# A two-helix minibinder against shikimate kinase

The starting design is a 63-residue minibinder that lays two helices against a Bacteroidota shikimate kinase.

Target: MNSLNSINNLNPVILLGYMGSGKTSIGKILAKKYNCEFIDLDKVIEKKYNSSVSKIFSDLGELEFRKIEKIMLKQVLSYDHKFILSLGGGTPCYYDNMDMILSRSNNVFYIKVLTNILSNRLFLRKEKRPIISNIQSIEKMNEFVSKHIFERMPFYEKSNYVIESNRNDKELVVKKILKILSDNGF

Starting design: SKKEILEMLKKMISEADEIIDILERRGRSSSSSDDSSDIEEIIDELEEAIDYLIELYMEVKRQ

The binder's Ile50, Ile54 and Tyr57 rest against the target stretch containing Arg121, Leu124 and Arg125. Around them, acidic binder side chains pair with target lysines and arginines, while binder Arg28 reaches target Glu46. All structures here are models, and every effect on binding is computed rather than measured.

Each step mutates the binder and compares it with the parent, the best design so far. Only a variant that ranks higher replaces the parent.

## Step 1

How does Arg28Trp/Glu47Tyr compare with the starting design?

Result: It ranks far lower. Trp28 gives up the arginine's salt bridge to target Glu46 and its packing on target Asn50 and Ser51. Tyr47 touches target Arg125 but cannot pair with its charge, and binder Asp17 loses target Lys128. The lost charge pairs probably outweigh the new packing.

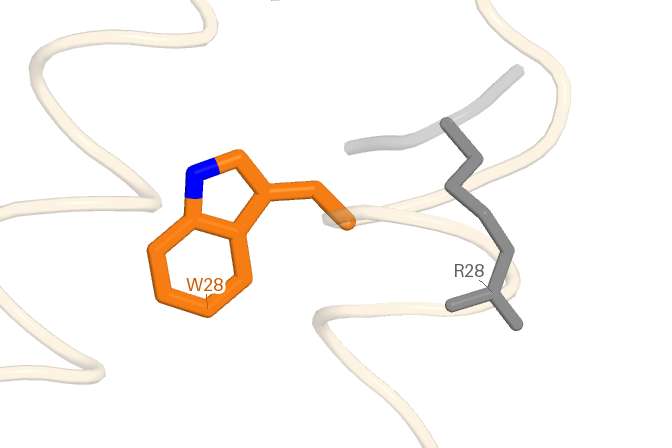
Arg28Trp, with the old binder overlaid on the new pose and no target residue near enough to draw; close-ups show old side chains gray, new ones orange and target residues blue. The close-ups each come from a single predicted structure, whose polar contacts are dashed; the description keeps to bonds found in a majority of the models.

## Step 2

What does Asp21Tyr/Ser36Glu do?

Result: The ranking holds about level. Tyr21 drops the salt bridge to target Lys128, while Glu36 forms one with target Lys47. The changes may cancel, or neither bridge may matter much.

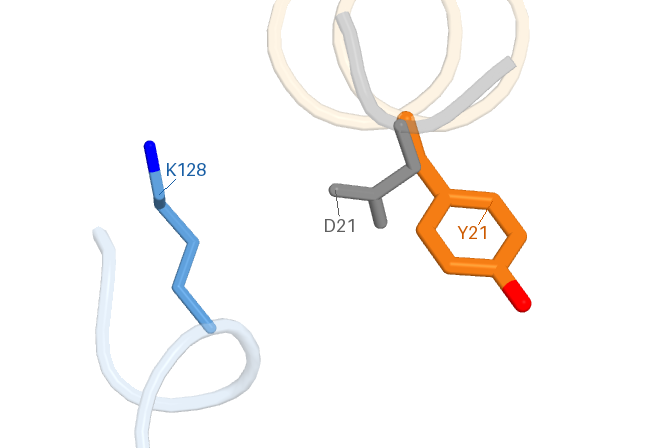
Asp21Tyr beside target Lys128.

## Step 3

How does Arg28Tyr/Glu47Phe fare?

Result: It ranks far lower. Tyr28 hydrogen-bonds to target Glu46 and Phe47 lies against target Arg125, but both replace salt bridges. Binder Asp17 again loses target Lys128. Aromatic rings seem poor substitutes for this pair of charges.

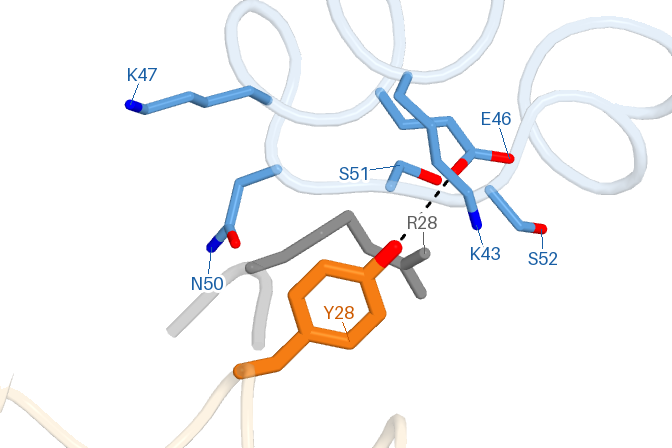
Arg28Tyr with target Lys43, Glu46, Lys47 and Asn50 to Ser52.

## Step 4

What follows from Asp44Glu/Ile54Leu?

Result: The variant ranks lower. The longer Glu44 keeps the salt bridge to target Lys28 but no longer packs against it. Leu54, branching farther from the backbone than isoleucine, keeps target Arg121 and Leu124 but loses Arg125. Either loss could be responsible.

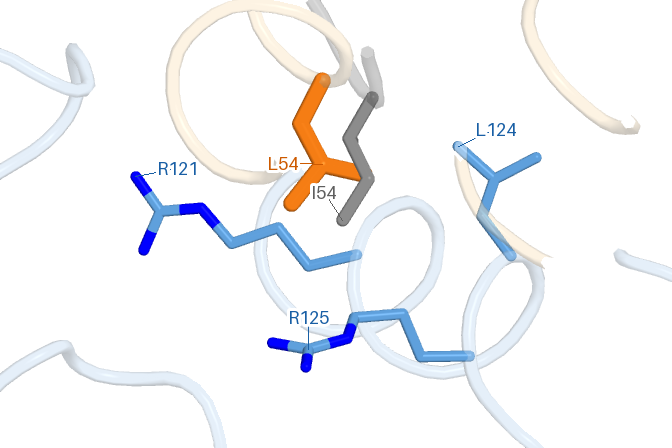
Ile54Leu with target Arg121, Leu124 and Arg125.

## Step 5

Where does Lys10Glu/Ser29Thr land?

Result: About even with the parent. Glu10 settles against target Leu124, which the lysine only grazed, and Thr29 loses a faint touch on target Asn50. These small changes apparently count for little.

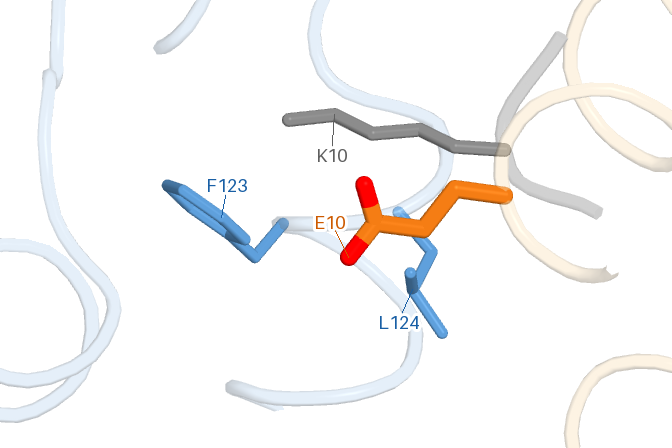
Lys10Glu near target Phe123 and Leu124.

## Step 6

What is the effect of Tyr57Trp/Glu59Asp?

Result: It ranks higher and becomes the parent. The larger ring of Trp57 keeps target Leu124 and also reaches Ile138. Asp59 forms a salt bridge with target Arg167, and binder Glu55 gains a backbone hydrogen bond to that arginine. Broader nonpolar contact and the new polar links could both contribute.

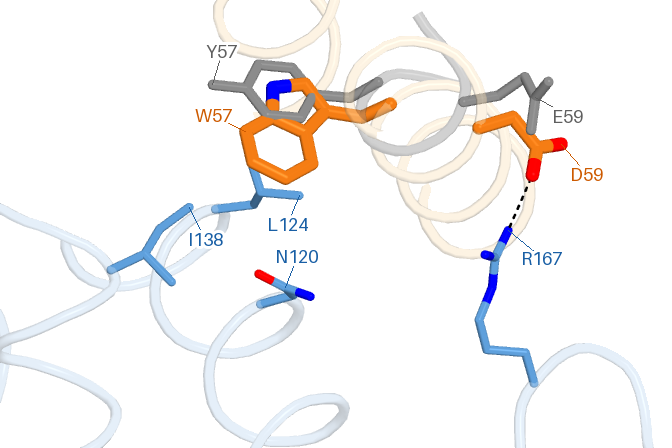
Tyr57Trp/Glu59Asp with target Asn120, Leu124, Ile138 and Arg167.

## Step 7

How does Ile20Val/Glu47Ala compare with this parent?

Result: It ranks far lower. Alanine removes the salt bridge to target Arg125, and binder Asp17 again loses target Lys128. Ile20 made only glancing contact before shrinking to valine, so Glu47 is the likelier source of the drop.

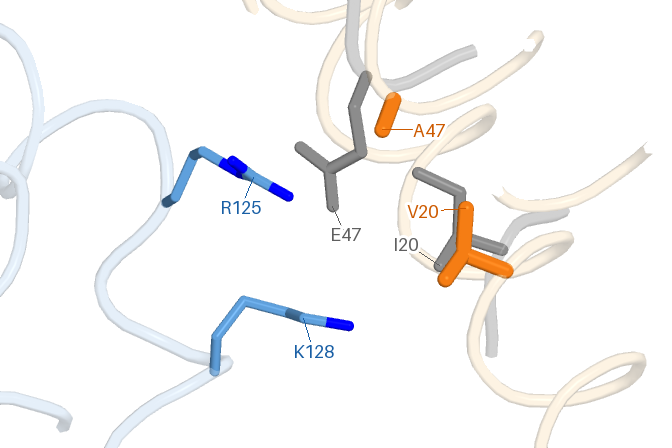
Ile20Val/Glu47Ala with target Arg125 and Lys128.

## Step 8

What happens with Glu55Asn/Met58Glu?

Result: The rank is essentially unchanged. Asn55 keeps hydrogen bonds to target Arg167 and Asn168 but loses the salt bridge and packing. Glu58 bridges to Arg167 instead and hydrogen-bonds to target Asn120. Moving the charge one helical turn may compensate.

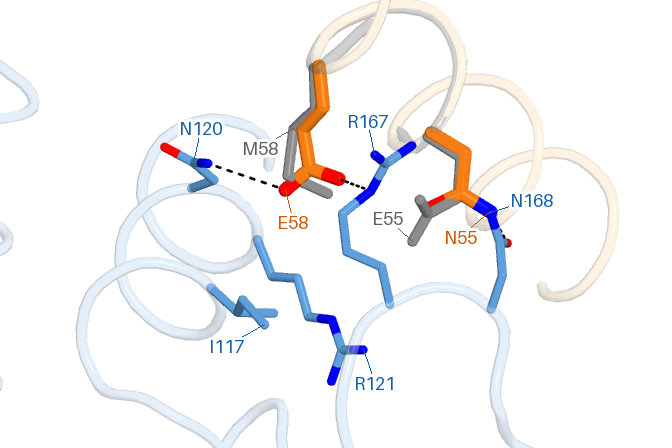
Glu55Asn/Met58Glu with target Asn120, Arg167, Asn168 and neighbors.

## Step 9

How does Ile13Phe/Glu55Asp perform?

Result: It ranks far below the parent. Phe13 packs on target Leu124, as isoleucine did. The shorter Asp55 pairs with target Arg121 instead of Arg167. Farther away, binder Glu24 loses target Lys43, and binder Arg28 leaves target Asn50 and Ser51. Either mutation may disturb how the binder sits.

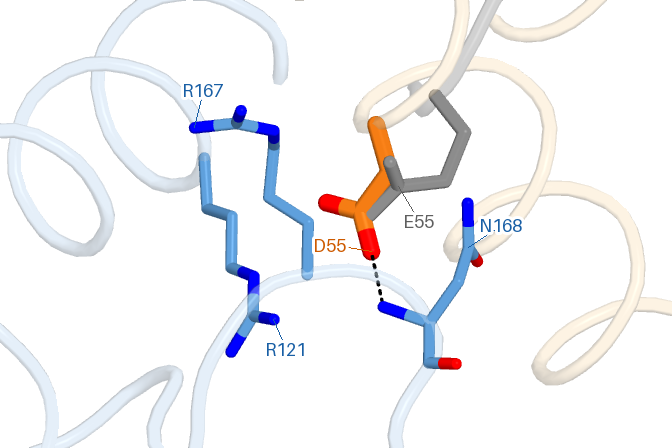
Glu55Asp with target Arg121, Arg167 and Asn168.

## Step 10

What comes of Asp17Gln/Ile20Glu?

Result: The design ranks far lower. Neutral Gln17 hydrogen-bonds to the backbone of target Leu124 but gives up salt bridges to Arg125 and Lys128. Glu20 picks up Lys128, and binder Asp51 switches from target Lys170 to Arg125. These substitutes apparently cannot match one aspartate serving both basic residues.

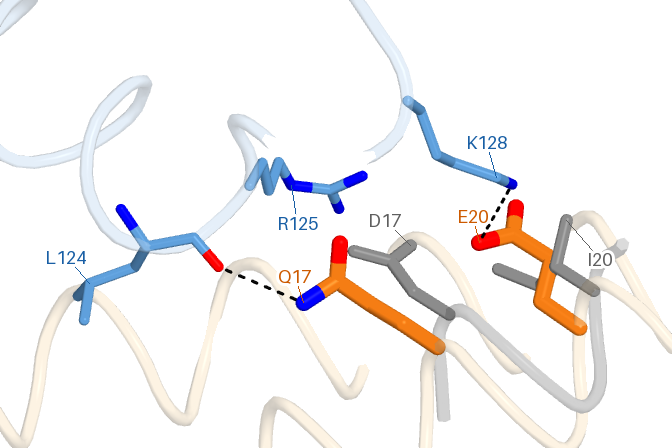
Asp17Gln/Ile20Glu with target Leu124, Arg125 and Lys128.

## Step 11

Where does Asp44Glu/Glu47Gln stand?

Result: Lower than the parent. Glu44 again keeps its bridge to target Lys28 without the packing. Gln47 holds target Arg125 through a hydrogen bond in place of a salt bridge. That remaining link may be why the drop is milder than in step 7, though the accompanying mutations differ.

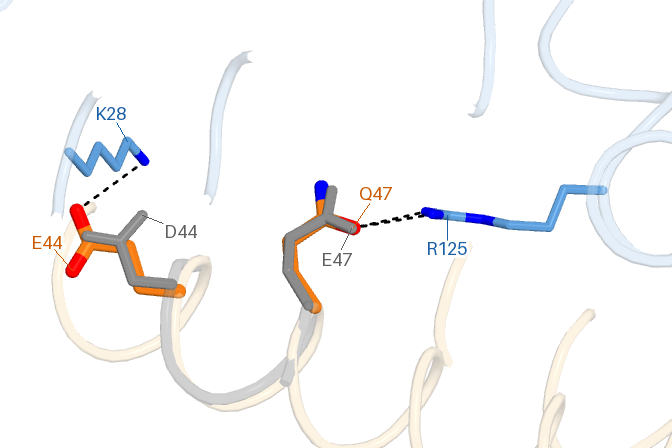
Asp44Glu/Glu47Gln with target Lys28 and Arg125.

## Step 12

What does Glu47Pro/Glu55Phe bring?

Result: It ranks lower. Pro47 loses target Arg125 and may strain the helix, while Phe55 trades polar bonds for packing on target Ile117 and Arg167. The pose shifts: binder Asp51 gains target Arg121, but binder Glu24 and Arg28 lose contacts. Why this costs less than step 7 is unclear from the contacts.

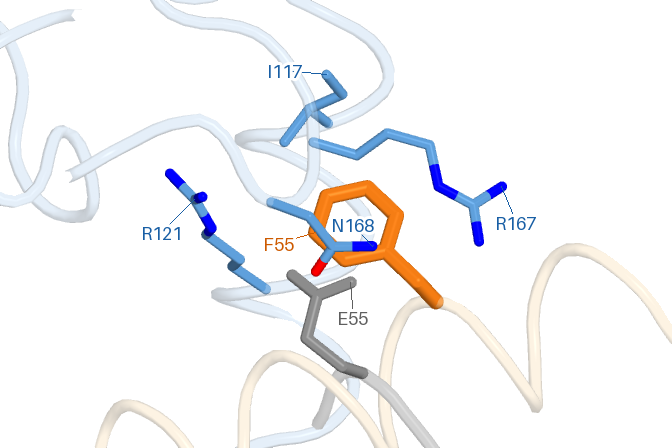
Glu55Phe with target Ile117, Arg121, Arg167 and Asn168.

## Step 13

How does Ile5Val/Glu45Gln compare?

Result: The two designs rank about the same. Neither position has a steady target contact before or after. A new salt bridge between binder Glu40 and target Lys28 brings no evident benefit.

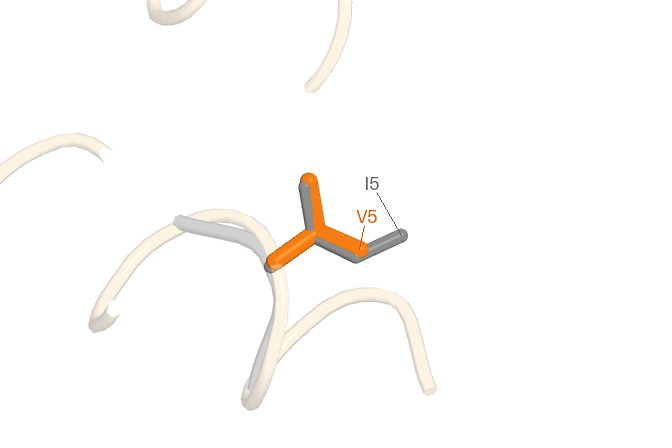
Ile5Val, with no target residue near enough to draw.

## Step 14

What is the outcome of Asp17Thr/Ile54Leu?

Result: It ranks far lower. Thr17 hydrogen-bonds to target Arg125 and touches Lys128, but both salt bridges are gone. Leu54 again misses Arg125. Binder Ile13 moves against that arginine, apparently without making up for two weakened holds on it.

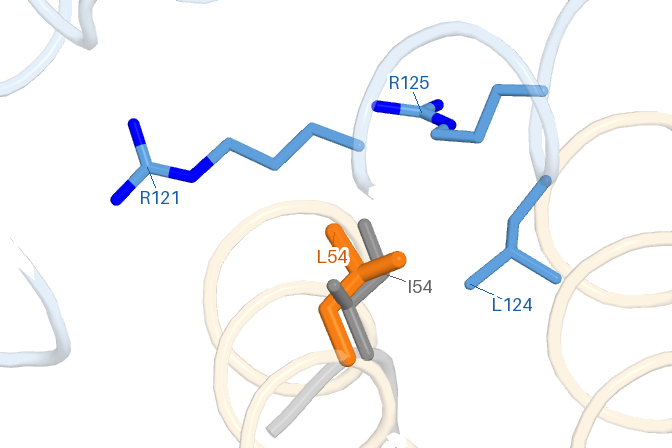
Ile54Leu with target Arg121, Leu124 and Arg125.

## Step 15

How does Ile13Ala/Ile54Ser do?

Result: This pair ranks far lower. Ala13 still contacts target Leu124, but small, polar Ser54 only brushes target Asn120, Arg121 and Leu124. Lost nonpolar bulk at the center is the likely cause, despite binder Trp57 gaining target Phe123.

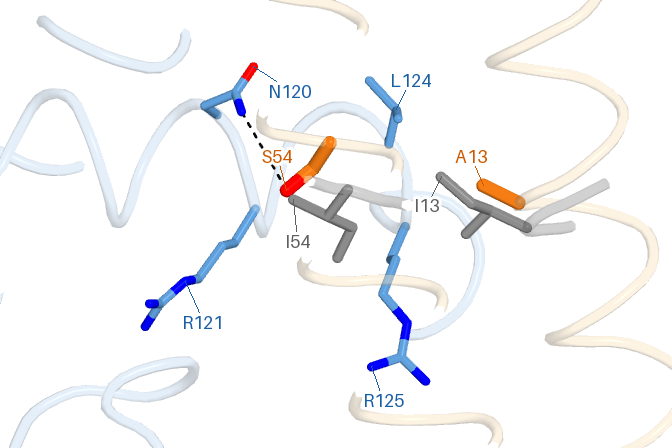
Ile13Ala/Ile54Ser with target Asn120, Arg121, Leu124 and Arg125.

## Step 16

What results from Lys10His/Arg62Ala?

Result: The variant ranks higher and is carried forward as the parent. Where lysine packed only on target Leu124, His10 also lies against Phe123 and hydrogen-bonds to the Leu124 backbone. Ala62 removes a positive charge close to target Arg167. Better fit and less repulsion are both plausible, and this step cannot separate them.

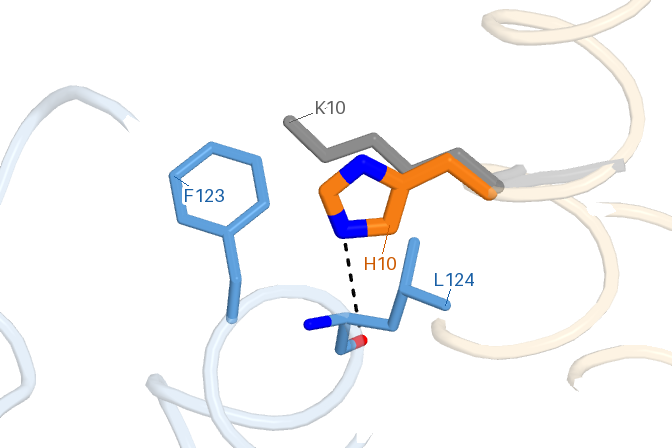
Lys10His with target Phe123 and Leu124.

## Step 17

How does Ser30Thr/Asp44Thr fare?

Result: It ranks about level, so the parent stays. Thr30, in the binder's loop, just grazes target Lys47. Thr44 replaces the salt bridge and packing on target Lys28 with a hydrogen bond, suggesting that charge is dispensable here.

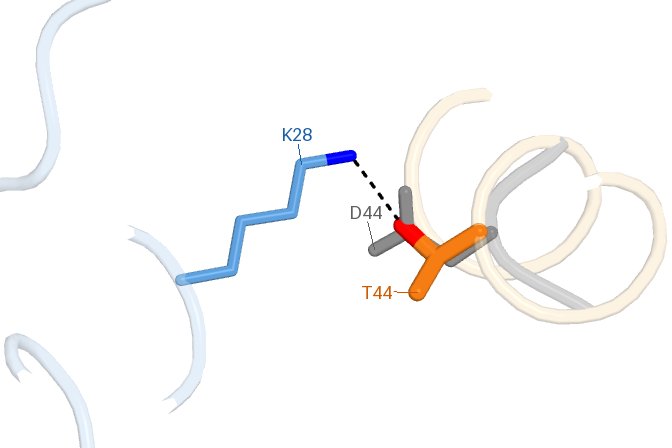
Asp44Thr beside target Lys28.

## The final design

The best design comes from step 16 and carries Lys10His/Tyr57Trp/Glu59Asp/Arg62Ala. It ranks far higher than the start, and its interface is predicted with confidence.

Final design: SKKEILEMLHKMISEADEIIDILERRGRSSSSSDDSSDIEEIIDELEEAIDYLIELWMDVKAQ

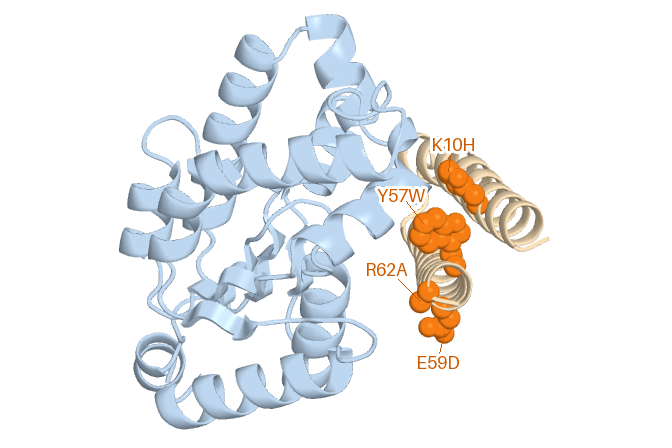
The final complex, with the target pale blue, the binder pale orange and side chains that differ from the start as orange spheres.

## What this target wants

The predictions favor a nonpolar center ringed by acids, though paired mutations make each position's role an inference. Binder Asp17 and Glu47 hold target Arg125, with Asp17 also reaching Lys128, and every variant that neutralizes either ranks lower. Binder Ile54 fits against target Arg121, Leu124 and Arg125, and variants with leucine or serine there also rank lower.

At the edges of this center, the favored design places Trp57 against target Leu124 and Ile138, and His10 against target Phe123 and Leu124. Near target Arg167, the models prefer acids, such as binder Glu55 and Asp59, and no positive charge at binder position 62. Binder Arg28 supplies the opposite charge for target Glu46.

The predictions argue against aromatic replacements at binder positions 28 and 47 together, and caution against glutamate at 44, although a variant with threonine there holds its rank. Binder positions 5 and 45, away from the target, appear to tolerate conservative changes.